What a DNA-Binding Regulator Asks of a Small Protein Partner

A tyrosine on a helix sits at the heart of this site, offering a broad aromatic face and one polar hydroxyl. Around it lie a proline, an arginine and two acidic residues, so a binder has to satisfy greasy and charged neighbors at once. The target is the ferric uptake regulation protein from Pseudomonadota, a family best known for controlling iron-uptake genes in response to iron. The partner is a 63-residue minibinder.

The target's sequence: MAHNHQHCIDTAITAAERICREQGLRFTESRKRVLKIIWDNHEAIKAYDILERLQKIDRSAKPPTAYRALDFLLENGFIHRIESLNSYIGCPNPDHTHHFQLLICEKCGLVKEMDVPDLAEQLKSAAEKHNFTMHQQVIEVHGLCQECQSN
The starting binder's sequence: GYYLYEVWYYEEEDSVIRVFRKRDRDRNGRPRLRDKIEITRYSPKKGRYVRSYIDSTIYLPPQ

Structure prediction before any mutation:
């Protein structure tokens, strides 16, 4: 089946609703709207842009409404923060581990998650040699996506 | 530096949001507001209070 952006958004929302129900978490309208905003954007989106879009949907939304939603979505693995861009993307696998390896296109802003288990294990082993317990790692690889390489 | 711009309390979650703001210019001289949002709240998953941060930047008109 060909990829459909609207279908991916609906799938992400449905998954979040299921996970929240299973874990006894409140998936409020504000949290749902913020998750939709993040998934609807083709690029990583910044907190202020999320707030602006939220206020267009709900004029009564105050800045903390967006911040609380972001904090909830981050803690529960529904979104990722891209530290180098101070931006957020949706997580396609919210049931998964704390290790994130991201490919970031410098030209168009495309972000793709990849899974390199051997790398995560090597980093864990290296940290242990320094008497450091690794709980999470985030790797951001900057470069050019296939489409931007040909242009 | 940063100054405390806003504080919000949410009793239902026992959470405090502190917004620290700084006004500066980027490398190209474009004026901006930089917000550091500190959220302190109880995390049921961790069984303790946690502190998290969000960064927000607002670019101002060149006036």
């Amino acid at each position: 089946m060909a990829h459909n952006h609207q279908h991916c958004i609906d799938t992400a929302i449905t998954a979040a609703e299921r996970i929240c129900r299973e874990q006894g978490l409140r998936f409020t309208e504000s949290r749902k709207r913020v998750l939709k905003i993040i998934w609807d954007n083709h690029e990583a989106i910044k907190a202020y842009d999320i707030l602006e879009r939220l206020q267009k949907i709900d004029r009564s939304a105050k800045p903390p409404t967006a911040y609380r939603a972001l904090d909830f979505l981050l803690e529960n693995g529904f979104i990722h923060r891209i530290e180098s861009l101070n931006s957020y993307i949706g997580c396609p696998n919210p049931d998964h581990t704390h290790h994130f390896q991201l490919l970031i296109c410098e030209k168009c802003g495309l972000v793709k998650e990849m899974d390199v288990p051997d790398l995560a294990e090597q980093l864990k082993s290296a940290a242990e040699k320094h008497n450091f317990t690794m709980h999470q790692q985030v790797i951001e690889v900057h470069g050019l996506c296939q489409e931007c390489q040909s242009n | 530096g940063y100054y405390l711009y806003e504080v919000w309390y949410y009793e239902e979650e026992d959470s405090v949001i502190r917004v620290f703001r700084k006004r500066d210019r980027d490398r190209n001289g474009r004026p901006r507001l930089r917000d550091k949002i500190e959220i302190t709240r109880y995390s049921p998953k961790k069984g303790r209070y946690v502190r998290s941060y969000i960064d927000s930047t607002i670019y101002l008109p060149p006036q």

That tyrosine is the target's Y67. In the starting model, the binder's I37, I39 and I54 pack against it. Nearby, the binder's W8, Y10 and I17 cover the target's P64, while its E13 pairs with R31 and R68 and its R41 with D71 and E75. Each variant below changes the template, meaning the best design so far. All structures and binding outcomes here are computed; nothing has been measured.

Tell me whether the T57->I variant, on the binder's fourth strand, gains or loses affinity for the target. Neither; predicted affinity is about unchanged, and the template stays as it is. T57 only grazes the target's Y48, and I57 does little more, brushing Y48 and N86. The likely reason is that a side chain with so little contact has little to win or lose.

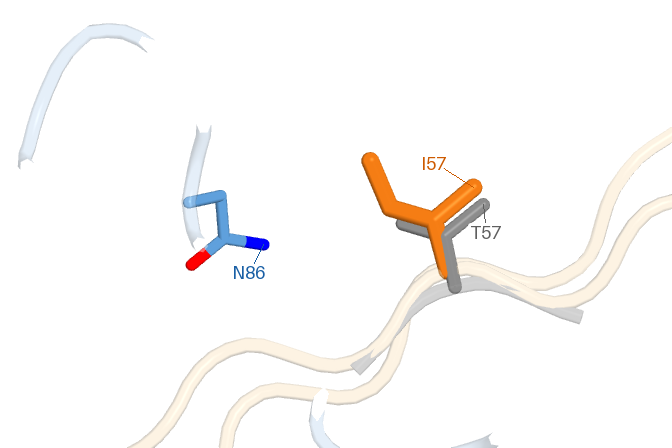
T57->I in close-up, with the old side chain in gray, the new one in orange and the target's N86 in blue. These views use one predicted model apiece and draw its polar contacts as dashes; a bond that most other predictions lack is treated as absent in the text.

Should I prioritize S56->A, one position earlier on the same strand, when choosing which binders to make? No, deprioritize it; predicted binding falls, and the template keeps S56. Both side chains touch the target's A47, Y48 and Y67 only lightly, and the neighboring D55 even picks up packing on N86. The mutation removes a hydroxyl, but the contacts don't show why that should matter.

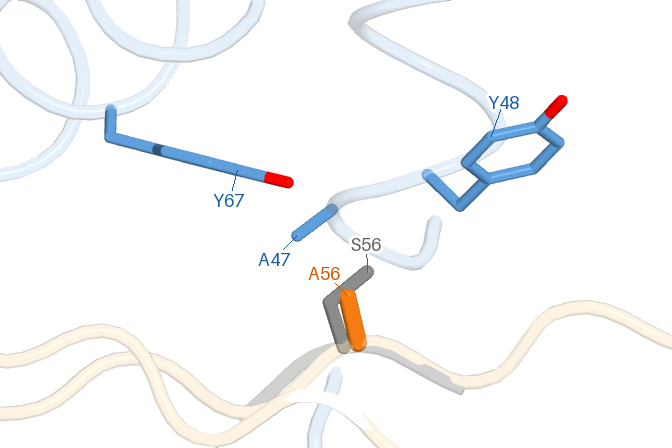
S56->A beside the target's A47, Y48 and Y67.

Rate E12->M, in a loop of the binder, as a modification to its binding. Harmful, most likely, and by a large margin in the predictions, so E12 stays. The template's E12 makes no steady contact with the target, yet with M12 the model can no longer place the binder reliably. A negative charge is gone, but the contacts offer no explanation for so large a drop.

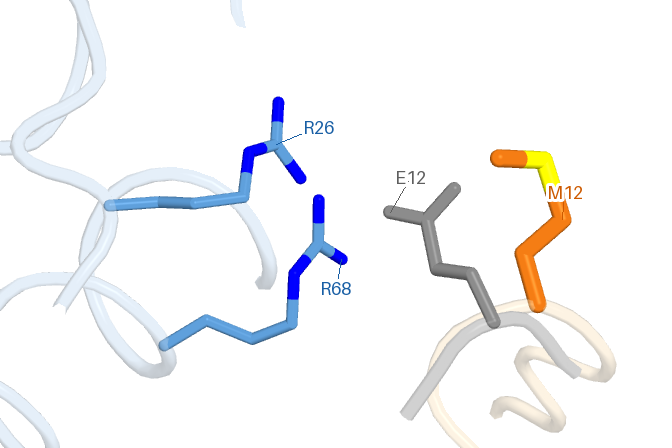
E12->M, shown with the target's R26 and R68.

Say what E13->Q does to the interaction with the target. It loosens it severely, according to the model, and the mutation is not kept. E13 sits in the same loop and forms salt bridges with two target arginines, R31 and R68. Glutamine is close in size but uncharged, so the probable cost is the loss of those charge pairs. No dependable bound arrangement emerges for this variant.

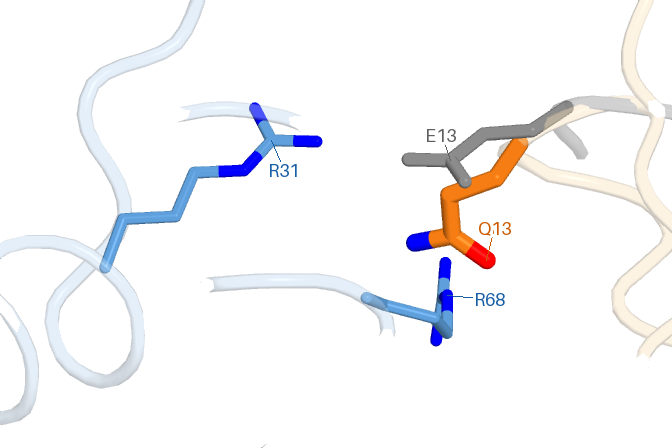
E13->Q laid onto the earlier design's pose, with the target's R31 and R68.

What's the binding verdict on R41->V, on the binder's third strand? Unfavorable: weaker binding is predicted, and R41 remains. R41 bridges to the target's D71 and E75, while V41 merely brushes R68. Valine has no charge to offer two acids, which probably accounts for much of the loss. Contacts from I17 to R68 and from S43 to E75 disappear as well.

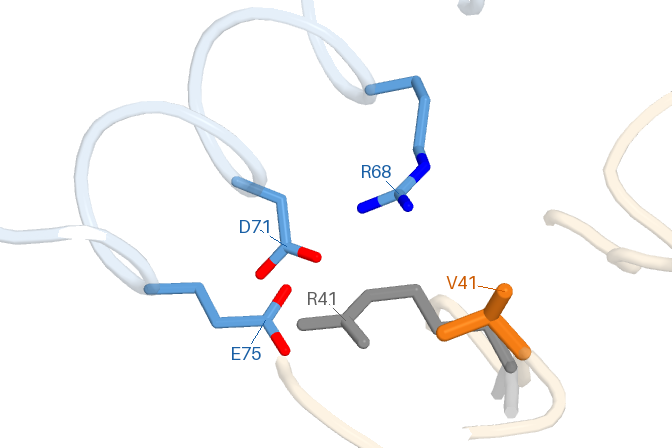
R41->V near the target's R68, D71 and E75.

Tell me whether the I58->Q variant, near the end of the fourth strand, gains or loses affinity for the target. It gains affinity in the predictions, so Q58 joins the template. Both side chains pack on the target's Y48. The visible change is next door, where S56 now packs on Y67 and hydrogen-bonds to it. A polar side chain may simply suit this edge of the site better, with a tyrosine hydroxyl close by.

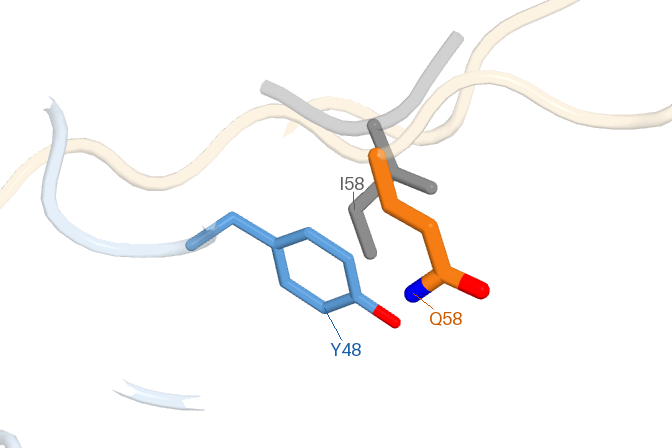
I58->Q against the target's Y48.

Should I prioritize I17->E, on the second strand, when choosing which binders to make? No, deprioritize it; predicted binding falls sharply, and I17 is retained. In the template, I17 packs on the target's P64 and R68. Glutamate could in principle attract the arginine, but it gives the proline nothing greasy to rest on, a plausible reason for the failure. The model finds no trustworthy placement for this variant.

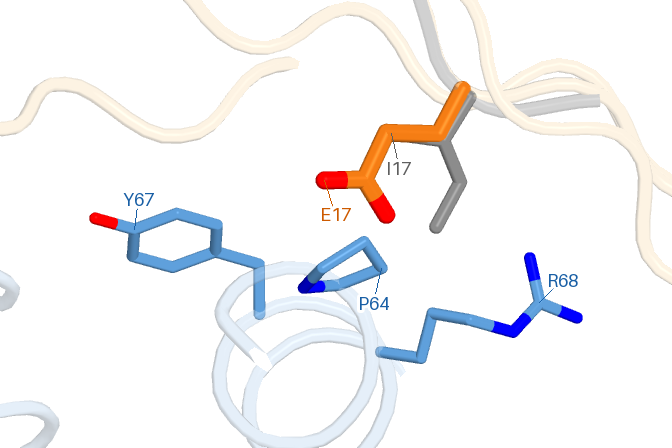
I17->E with the target's P64, Y67 and R68.

Rate D55->T, on the fourth strand, as a modification to the binder's binding. Harmful, most likely, so the template keeps D55. The aspartate packs on the target's N86, and the threonine forms a hydrogen bond with that same residue. On contacts alone this looks like a fair trade, so they don't explain the predicted loss. The mutation does remove a negative charge, which may count for something here.

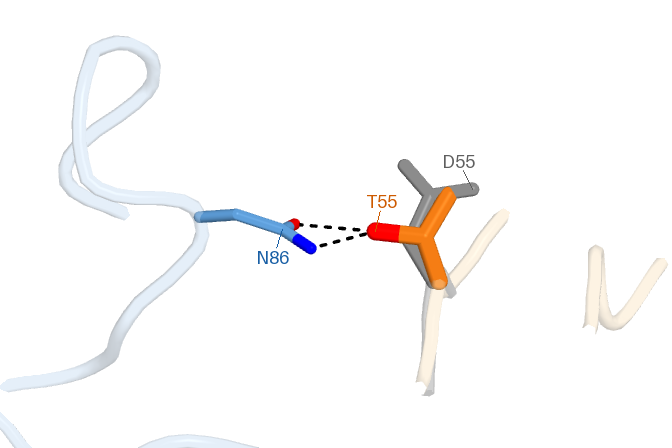
D55->T beside the target's N86.

Say what Y10->R, on the first strand, does to the interaction with the target. It loosens it drastically, by prediction, and Y10 stays. The tyrosine packs on the target's P64 and R68. Arginine would bring a positive charge up to R68, which is positive too, so repulsion is a likely culprit. The binder no longer settles into a credible position in the model.

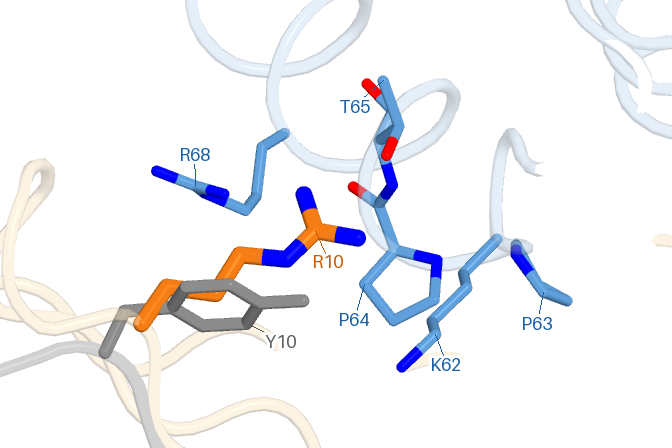
Y10->R laid onto the earlier design's pose, with the target's K62, P63, P64, T65 and R68.

What's the binding verdict on Y10->E, which puts the opposite charge at that position? Unfavorable: weaker binding is expected, though the drop is smaller than with arginine, and Y10 is kept again. E10 does form a salt bridge with the target's R68 and packs on it, but contact with P64 is gone. The gained charge pair apparently doesn't repay the lost greasy surface.

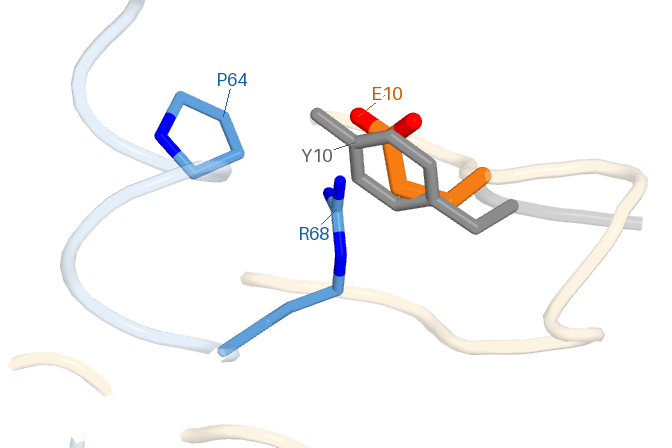
Y10->E with the target's P64 and R68.

Tell me whether the I39->K variant, on the third strand, gains or loses affinity for the target. It loses affinity, and heavily, in the predictions, so I39 stays. The isoleucine packs on the target's Y67 and D71. Lysine might have paired with the aspartate, but it also places a charge where a greasy side chain meets an aromatic ring, which probably hurts. The model can't settle on a bound arrangement.

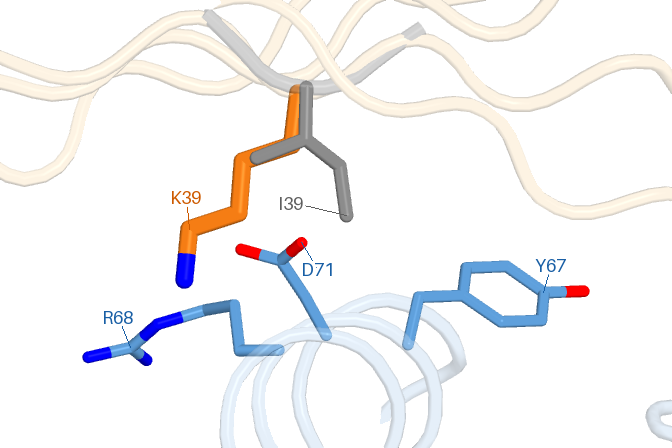
I39->K laid onto the earlier design's pose, with the target's Y67, R68 and D71.

Should I prioritize S56->I when choosing which binders to make? No, deprioritize it; predicted binding falls, and S56 remains in the template. With Q58 in place, S56 hydrogen-bonds to the target's Y67 and packs on it. I56 covers more, packing on A47, Y48 and Y67, but it cannot make that hydrogen bond. The extra greasy contact seems not to compensate.

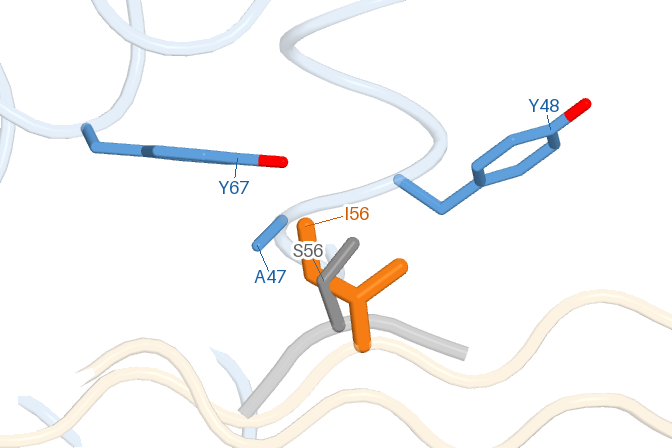
S56->I among the target's A47, Y48 and Y67.

Rate K45->R, in a binder loop, as a modification to its binding. Neutral, most likely, so the template is unchanged. K45 just grazes the target's Q23, whereas R45 forms a salt bridge with E75. A new charge pair sounds valuable, but E75 is already engaged by the binder's R41, which may be why the addition brings no predicted gain.

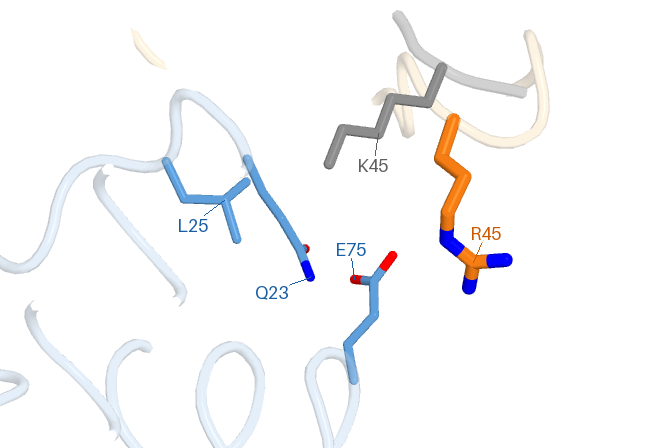
K45->R near the target's Q23, L25 and E75.

Say what I54->M, on the fourth strand, does to the interaction with the target. It loosens it, the model suggests, and I54 is kept. Both side chains pack on the target's Y67 and L70, and methionine reaches D71 too. However, S56 loses both its hydrogen bond to Y67 and its packing there. That knock-on loss may outweigh the added contact.

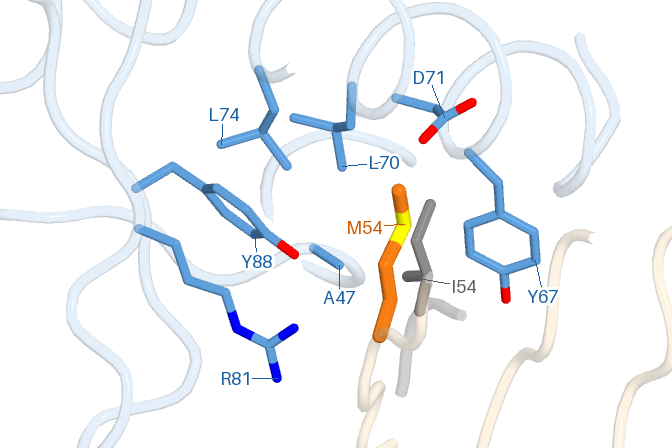
I54->M with the target's A47, Y67, L70, D71, L74, R81 and Y88.

What's the binding verdict on R41->M? Unfavorable: much weaker binding is predicted, and the template holds on to R41. The arginine's salt bridges with the target's D71 and E75 have no counterpart in methionine, which is long but uncharged. As with valine, the missing positive charge is the likeliest reason. Here the model also fails to dock the binder with any certainty.

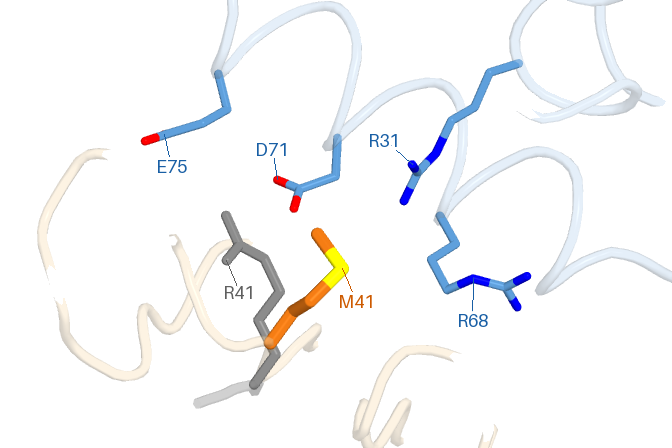
R41->M near the target's R31, R68, D71 and E75.

Tell me whether the V19->I variant, on the second strand, gains or loses affinity for the target. It gains affinity, by prediction, so I19 joins Q58 in the template. V19 has no steady contact with the target, and I19 only skims P63. The slightly larger greasy side chain may help a little there, but so faint a contact hardly explains the improvement.

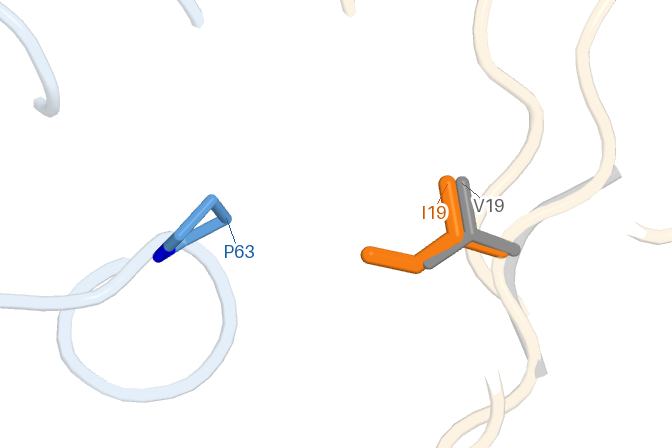
V19->I beside the target's P63.

Should I prioritize I17->E on this updated template when choosing which binders to make? No, deprioritize it; predicted binding again falls steeply, and I17 stays. The isoleucine now packs on the target's R68 alone. Even with an arginine as its main neighbor, glutamate leaves the model without a dependable pose, so opposite charge evidently isn't enough at this position.

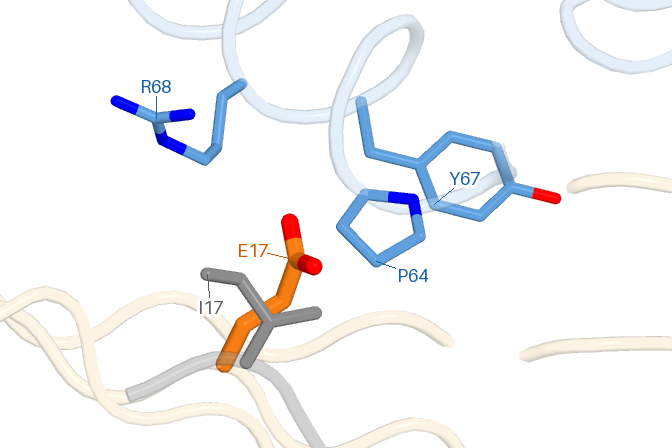
I17->E on the updated template, with the target's P64, Y67 and R68.

Rate R41->Y as a modification to the binder's binding. Harmful, most likely, so R41 is retained. Y41 keeps a hydrogen bond to the target's E75 but gives up the salt bridges with D71 and E75, and S43 loses its own bond to E75. Elsewhere E13 packs on R68, I17 on P64 and I54 on D71. Those gains don't seem to make up for the missing positive charge.

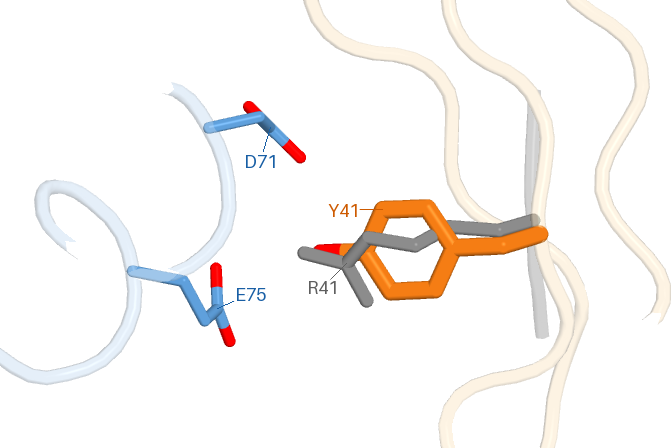
R41->Y with the target's D71 and E75.

Say what Y10->M does to the interaction with the target. Nothing notable; the interaction is predicted to hold, and the template keeps Y10. M10 packs on the target's P64 and R68 just as the tyrosine does. I17 gains contact with P64 and I39 with R68, while R41 ends up close to R68, a like charge. Size and greasiness, more than an aromatic ring, appear to be what this spot needs.

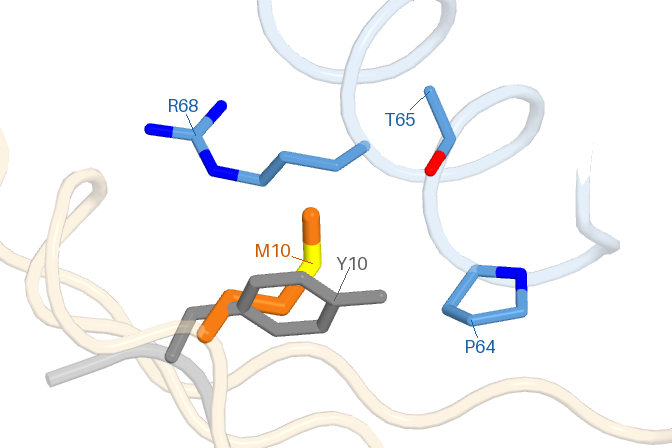
Y10->M against the target's P64, T65 and R68.

The best design overall is therefore the starting binder with two mutations, I58->Q and V19->I. Its predicted binding is far better than the start's, and its modelled interface is confident. In it, Q58 packs on the target's Y48 and hydrogen-bonds to it, S56 holds Y67, and D55 forms a salt bridge with R81.

The final binder's sequence: GYYLYEVWYYEEEDSVIRIFRKRDRDRNGRPRLRDKIEITRYSPKKGRYVRSYIDSTQYLPPQ

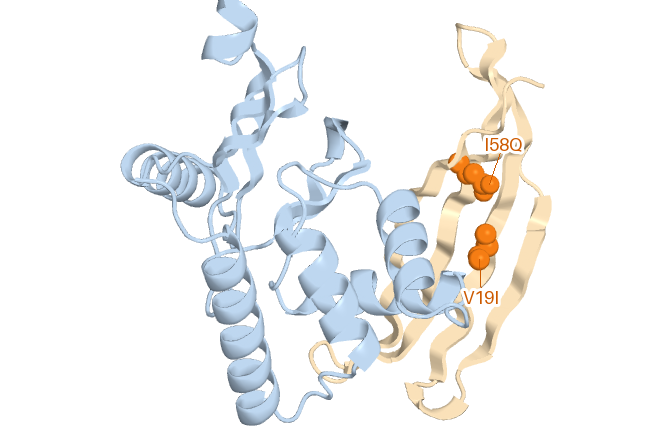
The whole final complex, with the target in pale blue, the binder in pale orange and the side chains that differ from the start as orange spheres.

What does this target want from a binder? The predictions favor greasy side chains over its P64, Y67 and R68. Isoleucine is the best choice tried at binder positions 17 and 39, where a charged replacement fails badly. Position 10 accepts tyrosine or methionine, but not arginine or glutamate. At 54, isoleucine is preferred even to methionine.

Charge matters just as much around that patch. The predictions favor a positive arginine at 41, facing the target's D71 and E75, since valine, methionine and tyrosine all do worse. They favor a negative glutamate at 13, facing R31 and R68. Glutamate at 12 and aspartate at 55 are also best left alone, though the contacts don't fully say why.

Near Y48 and Y67, small or polar side chains do well: serine at 56, over both alanine and isoleucine, and glutamine at 58. Isoleucine at 19 is a modest change worth keeping, for reasons that remain unclear. Positions 45 and 57 tolerated the one swap tried at each. W8, I37, S43, S52 and Y53 also touch the target in the final model, but none was varied, so their importance is untested. Above all, the predictions advise against putting a charge into the greasy patch, or taking one away from the residues that face the target's own charges.